The starting design is a 66-residue minibinder that lays one strand alongside a strand of its target and rests a helix against the neighbouring helical surface. That target is a DUF3768 domain-containing protein from Alphaproteobacteria.

Target sequence: MSGTKQEHRLVHMTDETDGSRETRTARIRELNDLLRKERSGGYMCVSDGVVALGYEVFCEIREKVKAFDAFTPANDPYGEHDFGSLVHNGNEIFWKIDYYDKSETDASPDPTDPSVTNRIITIMLAREY

Starting binder: MKTRLTIRERRMRDAGGNLVPRYEVIEERDGEPDVPYRISKDALLRLLRQNADKLEYTLIDDDDDE

Computed backbone of the complex, before any changes:
């Protein structure tokens, strides 16, 4: 019965040093940018709806996702670069990065550590989200 | 110049935990390989059907990756 539920270890957001939280966020952003911009360190999933737009349109959408840099505090409040939207030929496209464990059945235990993380970028129509 | 696709079928779990087929596609565009992407069987068939004269493909199994 060790570790009872009444033993609270308070994890205050303010108890993390700004440097430690900023370092974790910067590491996550770095890994996410490597996947999106350099196509390295993860996997890509593409929805049926995006493929159905046609192969050349699909290729154009992939290049727009690679080139995306329109992050703002409003649309990227945690600074992780893990989500964005764009319009291509009148189609609203979402892309997002999720962090799974290696079996891809649960969330990653540590998104800063590629050895325990399968990082997946998914490109989809907004209506498929 | 044609785009080359190397295609592997994989069984992956969906959100409900069911094993479903996914096709992992490695394509070379402009002579550069890209990160593999995963699509459904129906999406793969659509891609190949629409671009039959522009695409070359090779189907591989797990042993051929070595």
């Amino acid at each position: 019965m060790s570790g009872t539920k009444q033993e609270h270890r308070l994890v205050h957001m303010t108890d993390e040093t700004d440097g430690s939280r900023e370092t974790r966020t910067a590491r996550i952003r770095e890994l996410n940018d490597l996947l999106r911009k350099e196509r390295s360190g993860g996997y890509m999933c593409v929805s049926d709806g995006v493929v159905a737009l046609g192969y050349e349109v699909f290729c154009e959408i992939r290049e727009k996702v690679k080139a995306f840099d329109a992050f703002t505090p409003a649309n990227d409040p945690y600074g992780e670069h893990d989500f964005g939207s764009l319009v291509h030929n009148g189609n609203e496209i979402f892309w997002k990065i999720d962090y799974y464990d290696k079996s891809e059945t649960d969330a990653s235990p540590d998104p800063t550590d590629p050895s325990v993380t399968n990082r997946i970028i998914t490109i989809m129509l907004a209506r498929e989200y | 110049m044609k785009t080359r696709l190397t295609i592997r079928e994989r069984r992956m779990r969906d959100a409900g935990g069911n094993l479903v087929p996914r096709y992992e596609v490695i394509e070379e565009r402009d002579g550069e390989p890209d990160v593999p992407y995963r699509i459904s069987k129906d999406a793969l068939l659509r891609l190949l059907r629409q671009n039959a004269d522009k695409l070359e493909y090779t189907l591989i199994d797990d042993d051929d990756d070595e």

The binder's third strand pairs with the target through backbone hydrogen bonds from Arg38 to target Met44 and Val46, while binder Tyr37 lies against those two residues and target Phe58. From the binder's helix, Ala43 and Leu47 meet target Val51. Several binder side chains gather around target Tyr55, including Glu27, which also forms a salt bridge with target Arg62.

All structures and binding effects here are computed estimates that only experiments could confirm. Each step mutates the best binder so far, called the template.

Q: What does Val35Pro do in the loop before the binder's third strand?

A: The modelled interaction gets stronger, and this design becomes the template. Valine rests against target Arg39; proline keeps that contact and adds a backbone hydrogen bond to it. Proline's ring restricts the backbone, which may hold the loop in a suitable shape.

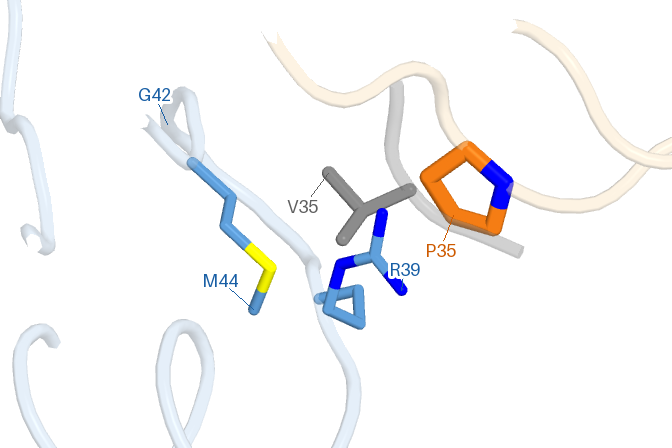
Val35Pro near target Arg39, Gly42 and Met44, with the old side chain in gray, the new one in orange and target residues in blue. The close-ups each come from a single predicted structure, whose polar contacts are dashed; only those that persist from model to model count as bonds in the text.

Q: How does Ile26Thr fare in the second strand?

A: Predicted affinity is about the same, so the template stays. Neither side chain keeps a lasting contact with the target, which probably explains why the added polarity matters little.

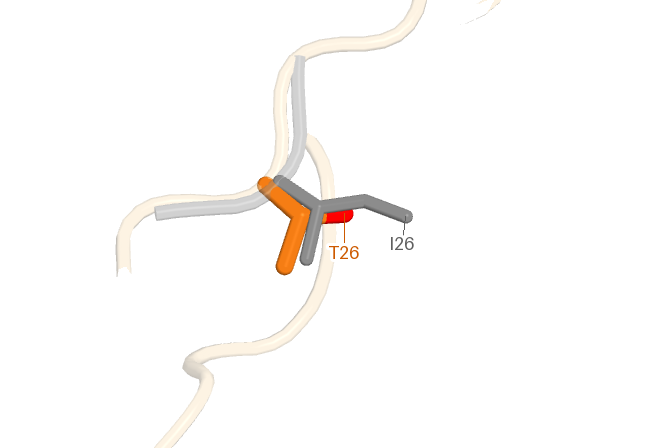
Ile26Thr, with no target residue close enough to be drawn.

Q: What happens with Met12His, Arg13Ser and Glu27Gln, across the first two strands?

A: The design is predicted to bind far worse and is dropped. Position 12 loses a faint touch on target Glu104, and position 13 leaves target Thr105. Gln27 hydrogen-bonds to target Tyr55 and Arg62 but, being neutral, cannot keep the salt bridge. Binder Asp34 picks up a bridge to that arginine without rescuing the result. The lost charge at 27 may matter, though no single mutation can be blamed.

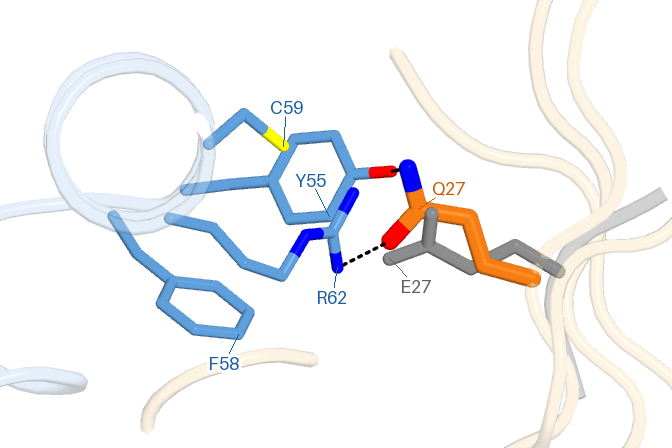
Glu27Gln beside target Tyr55, Phe58, Cys59 and Arg62.

Q: What about Ser40Asn, Asp42Ala and Arg46Lys, in and just before the helix?

A: The trio is predicted to be tolerated, and the template is unchanged. Asn40 hydrogen-bonds to target Asp48 as serine did, position 42 still only grazes it, and Lys46 has a lighter touch on target Ala52. Elsewhere, gains at target Val51 and Tyr55 may offset a lost salt bridge between binder Lys54 and target Glu56.

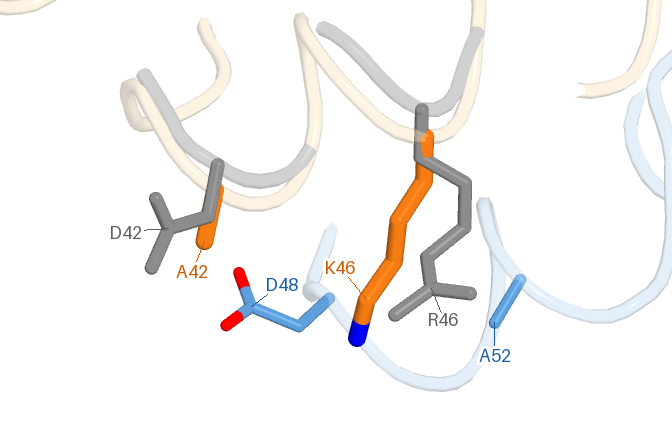
Arg46Lys and Asp42Ala near target Asp48 and Ala52.

Q: How does the loop respond to Pro35Asn?

A: Predicted affinity is lower, so proline stays. Asparagine keeps the contacts with target Arg39 and adds a hydrogen bond to its backbone, while binder Asp34 gains a salt bridge to it. These contacts do not explain the decline; lost loop rigidity is one possibility.

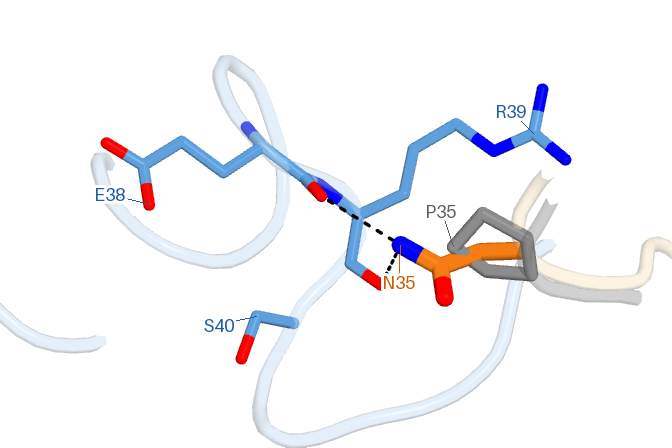
Pro35Asn alongside target Glu38, Arg39 and Ser40.

Q: What comes of Gln50Trp in the helix?

A: It is expected to hurt and is not kept. Glutamine just brushes target Ala52, whereas tryptophan lies across Ala52, Leu53 and Gly54. The wider contact does not account for the result, a reminder that covering more surface need not improve a design.

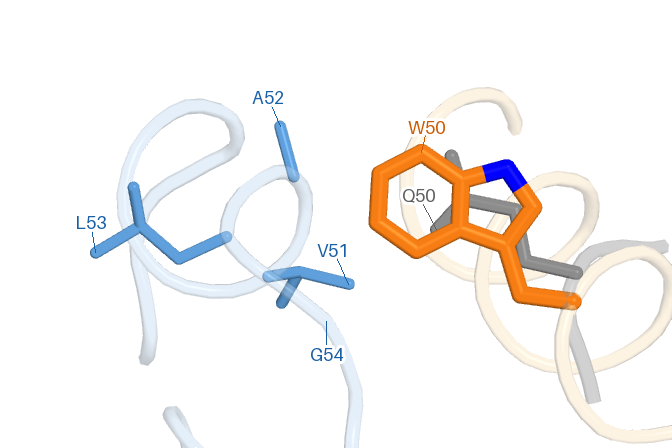
Gln50Trp by target Val51, Ala52, Leu53 and Gly54.

Q: What does Arg38Pro do in the third strand?

A: The modelled interaction gets much weaker, and the template keeps arginine. Proline still touches target Cys45 but loses the packing on Tyr43, the salt bridge to Glu104 and the backbone bonds to Met44 and Val46. Nearby, binder Pro36 loses its hydrogen bond to target Arg39, and binder Ile39 comes off target Val46. Proline has no amide hydrogen to donate, so it probably disrupts the strand pairing.

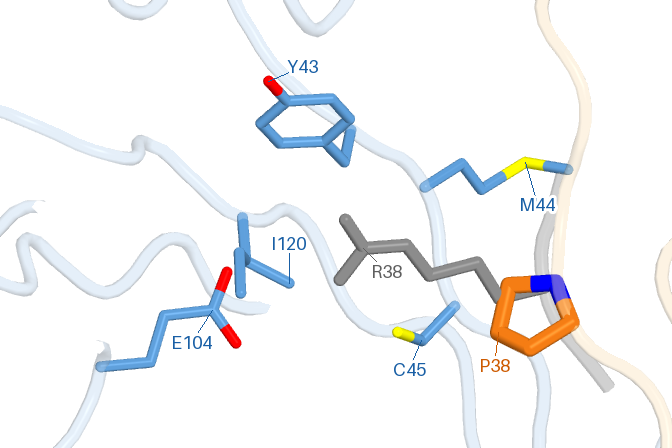
Arg38Pro with target Tyr43, Met44, Cys45 and Glu104.

Q: How does Arg38Lys in the strand combine with Ala43Ile and Arg46Ser in the helix?

A: The set is predicted to be very damaging and is discarded. No reliable bound arrangement emerges, so the new contacts are unknown. Binder Ala43 sits against target Asp48 and Val51, where isoleucine might be too bulky, but this step cannot separate the three effects.

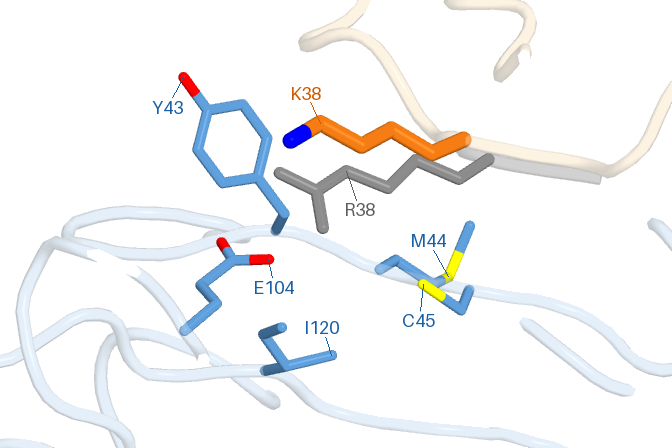
Arg38Lys, shown with target Tyr43, Met44, Cys45 and Glu104.

Q: What follows from Pro35Ser, Arg38Ala and Arg46Ile, spanning loop, strand and helix?

A: This design is predicted to bind worse and is set aside. Ser35 retains the contacts with target Arg39, and Ile46 meets target Val51 as well as Ala52. Ala38 preserves the strand pairing but gives up target Cys45 and Glu104. Polar contacts elsewhere are both gained and lost, leaving the cause open.

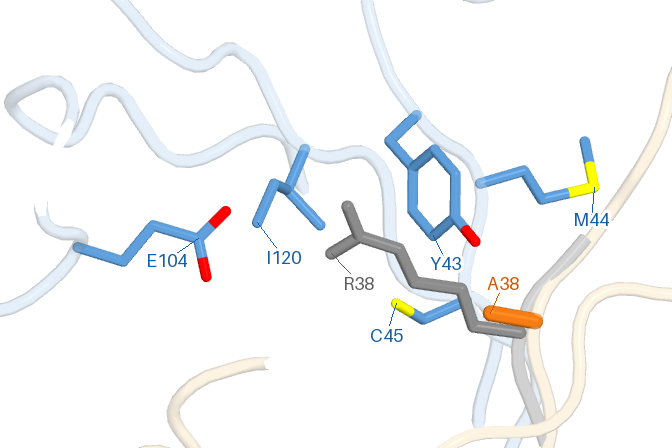
Arg38Ala near target Tyr43, Met44, Cys45 and Glu104.

Q: And Arg38Ala alone?

A: Predicted affinity is lower, and the template stands. The backbone bonds to target Met44 and Val46 survive, but the contacts with Tyr43, Cys45 and Glu104 go, as does the bond from binder Pro36 to target Arg39. A methyl group seems too small here, suggesting that the side chain contributes on top of the strand pairing.

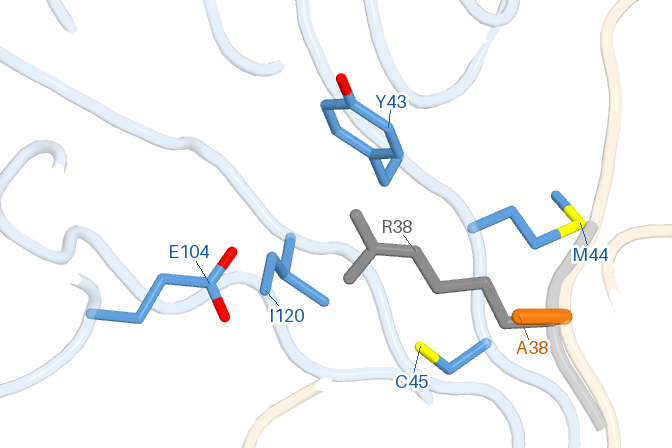
Arg38Ala opposite target Tyr43, Met44, Cys45, Glu104 and Ile120.

Q: What is the effect of Lys54Leu at the end of the helix?

A: It is predicted to be advantageous and joins the template. Lysine's salt bridge with target Glu56 gives way to leucine packing against Tyr55 and Glu56. Binder Thr3 and Leu47 also settle against target Tyr55 and Val51 respectively, and binder Asn51 hydrogen-bonds to the Tyr55 backbone. Enclosing that aromatic residue may be worth more than a charge pair competing with water.

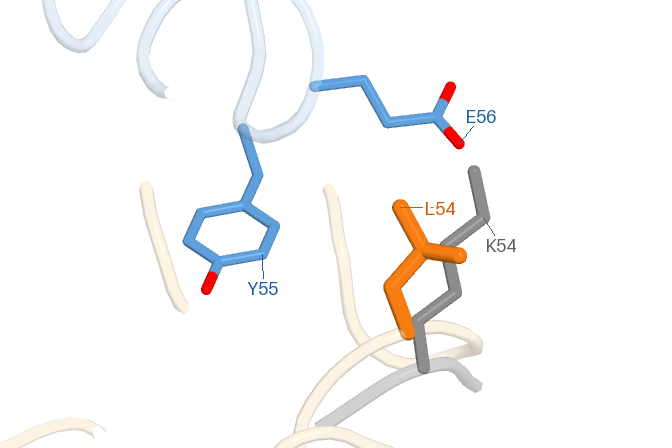
Lys54Leu next to target Tyr55 and Glu56.

Q: How do Tyr37Ile in the strand and Ala43Leu and Asn51Trp in the helix fare together?

A: They are expected to hurt badly, and none is kept. The binder can no longer be placed with confidence. All three original residues touch the target: Tyr37 at Met44, Val46 and Phe58, Ala43 at Asp48 and Val51, and Asn51 at Tyr55. Reshaping them together may spoil the fit, though each one's share is unknown.

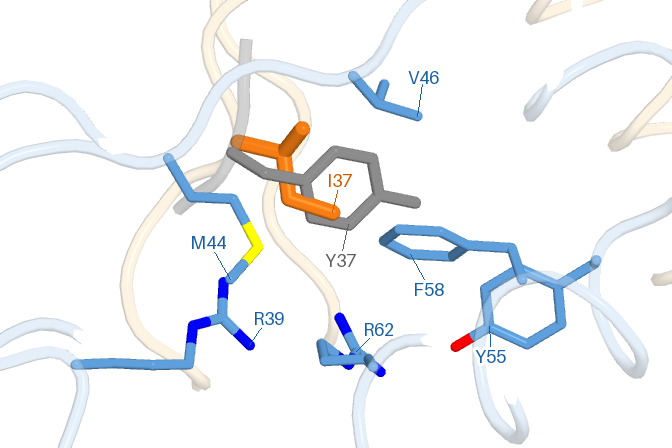
Tyr37Ile among target residues including Met44, Val46 and Phe58.

Q: What does Arg38Ile do to the paired strand?

A: Predicted affinity holds roughly level, so the template is unchanged. Isoleucine keeps the backbone bonds and the packing against target Tyr43 and Cys45, without the salt bridge to Glu104. Set beside the alanine result, this suggests that bulk matters more than positive charge here.

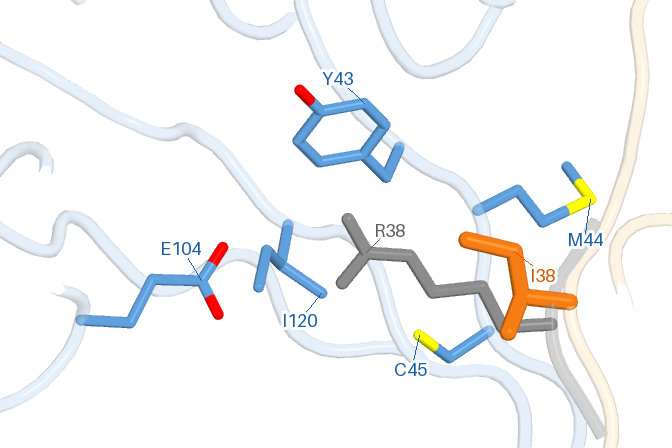
Arg38Ile beside target Tyr43, Met44, Cys45 and Glu104.

Q: How about Asp42Glu, early in the helix?

A: The modelled interaction is about as strong as before, and aspartate stays. Both acids only skim target Asp48. A salt bridge appears between binder Arg22 and target Glu104, with no evident net benefit.

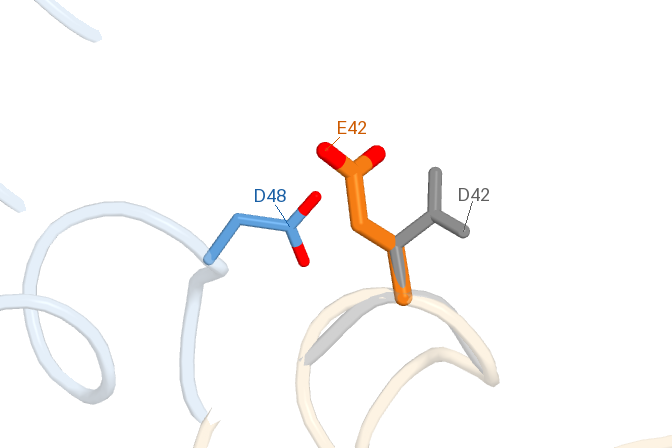
Asp42Glu near target Asp48.

Q: What happens with Arg46Ile, one helical turn along?

A: It is predicted to be tolerated, with no gain to carry forward. Isoleucine rests on target Ala52 as arginine does, so this contact appears not to need a charge.

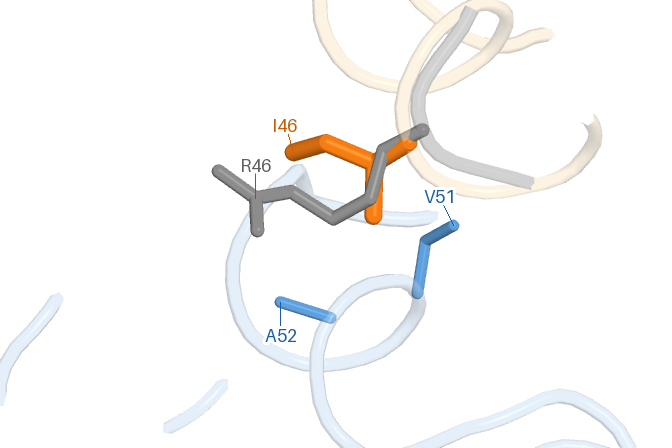
Arg46Ile by target Val51 and Ala52.

Q: What comes of Arg29Thr and Ser40Tyr in the loops, with Arg38Phe in the strand?

A: The design is predicted to bind about equally well and is not adopted. Thr29 removes a positive charge close to target Arg62, and Phe38 keeps the strand pairing and the packing on target Tyr43 and Cys45, though not the salt bridge. Tyr40 loses serine's hydrogen bond to target Asp48, while binder Met12 and Arg13 gain contacts. Gains and losses may cancel.

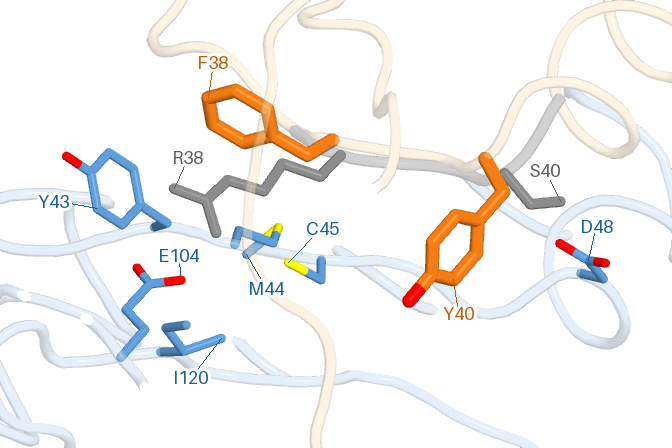
Arg38Phe and Ser40Tyr with target Tyr43, Cys45, Asp48 and Glu104.

Q: How does the third strand take Tyr37Val?

A: The modelled interaction gets weaker, so tyrosine remains. Valine still meets target Met44 and Val46 but falls short of Phe58. Although valine generally suits strands, this hydrophobic patch seems to reward the longer reach of an aromatic ring.

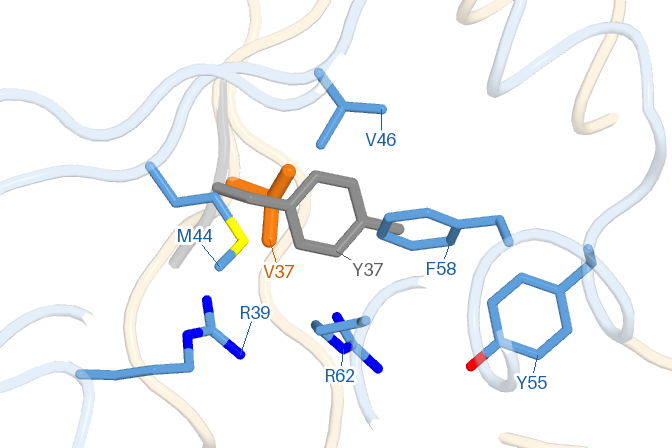
Tyr37Val facing target Met44, Val46 and Phe58.

Q: What does Arg46Asn do in the helix?

A: Predicted affinity hardly moves, and the template stays. Asparagine only grazes target Ala52, where arginine makes fuller contact, suggesting that this packing contributes little.

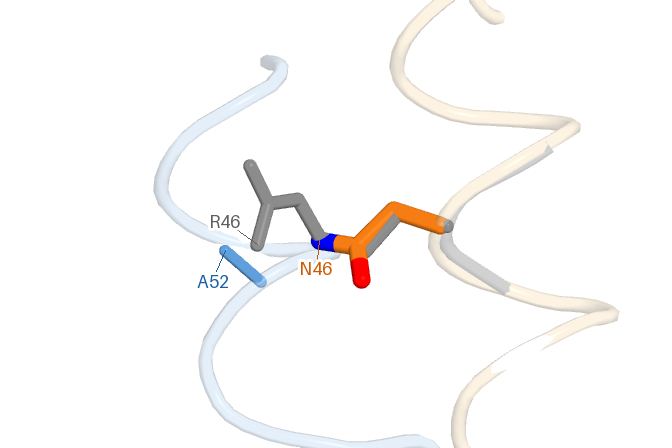
Arg46Asn near target Ala52.

Q: What about Arg29Val and Asp34Gly in the loop, with Arg38Ile in the strand?

A: Together they are expected to help, and the design becomes the template. Val29 removes the like charge near target Arg62, and position 34 has no stable target contact before or after. Ile38 keeps the backbone pairing and the packing on target Cys45. Since Arg38Ile alone is about neutral, reduced repulsion or a change in loop shape may contribute, but neither is tested separately.

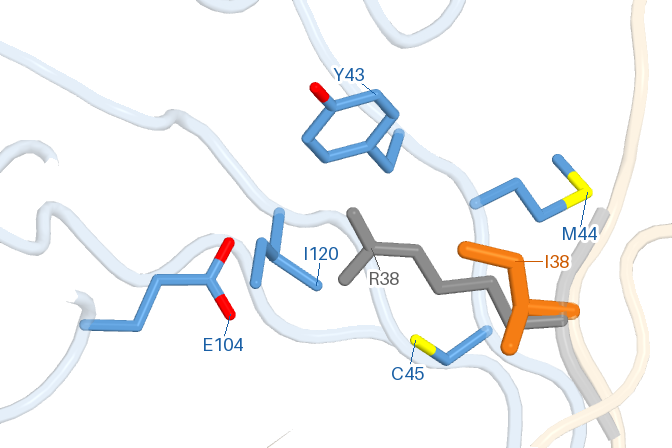
Arg38Ile alongside target Tyr43, Met44, Cys45 and Glu104.

The best design overall carries Arg29Val, Asp34Gly, Val35Pro, Arg38Ile and Lys54Leu. It is predicted to bind far better than the starting design, with a confidently modelled interface.

Final binder: MKTRLTIRERRMRDAGGNLVPRYEVIEEVDGEPGPPYIISKDALLRLLRQNADLLEYTLIDDDDDE

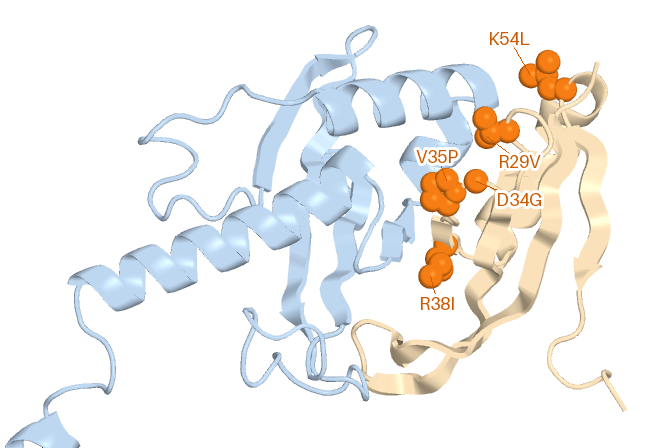
The whole final complex, with the target in pale blue, the binder in pale orange and side chains that differ from the start as orange spheres.

For this target, the predictions favor a binder strand that pairs with the backbone of target Met44 and Val46. Binder position 38 needs a free amide hydrogen and enough bulk to reach target Cys45, as arginine and isoleucine provide. Position 37 does better with an aromatic ring reaching target Phe58, and proline is the preferred residue tried at 35, beside target Arg39.

They also favor surrounding target Tyr55 with binder Thr3, Glu27, Leu47, Asn51, Leu54 and Leu55, with a hydrophobic side chain preferred to lysine at 54. Keeping binder Glu27 acidic, position 29 uncharged and Ala43 small looks prudent, though that evidence comes from combined mutations. Binder positions 26, 42 and 46 appear forgiving. The changes to avoid in the binder are proline or alanine at 38, a short side chain at 37 and tryptophan at 50.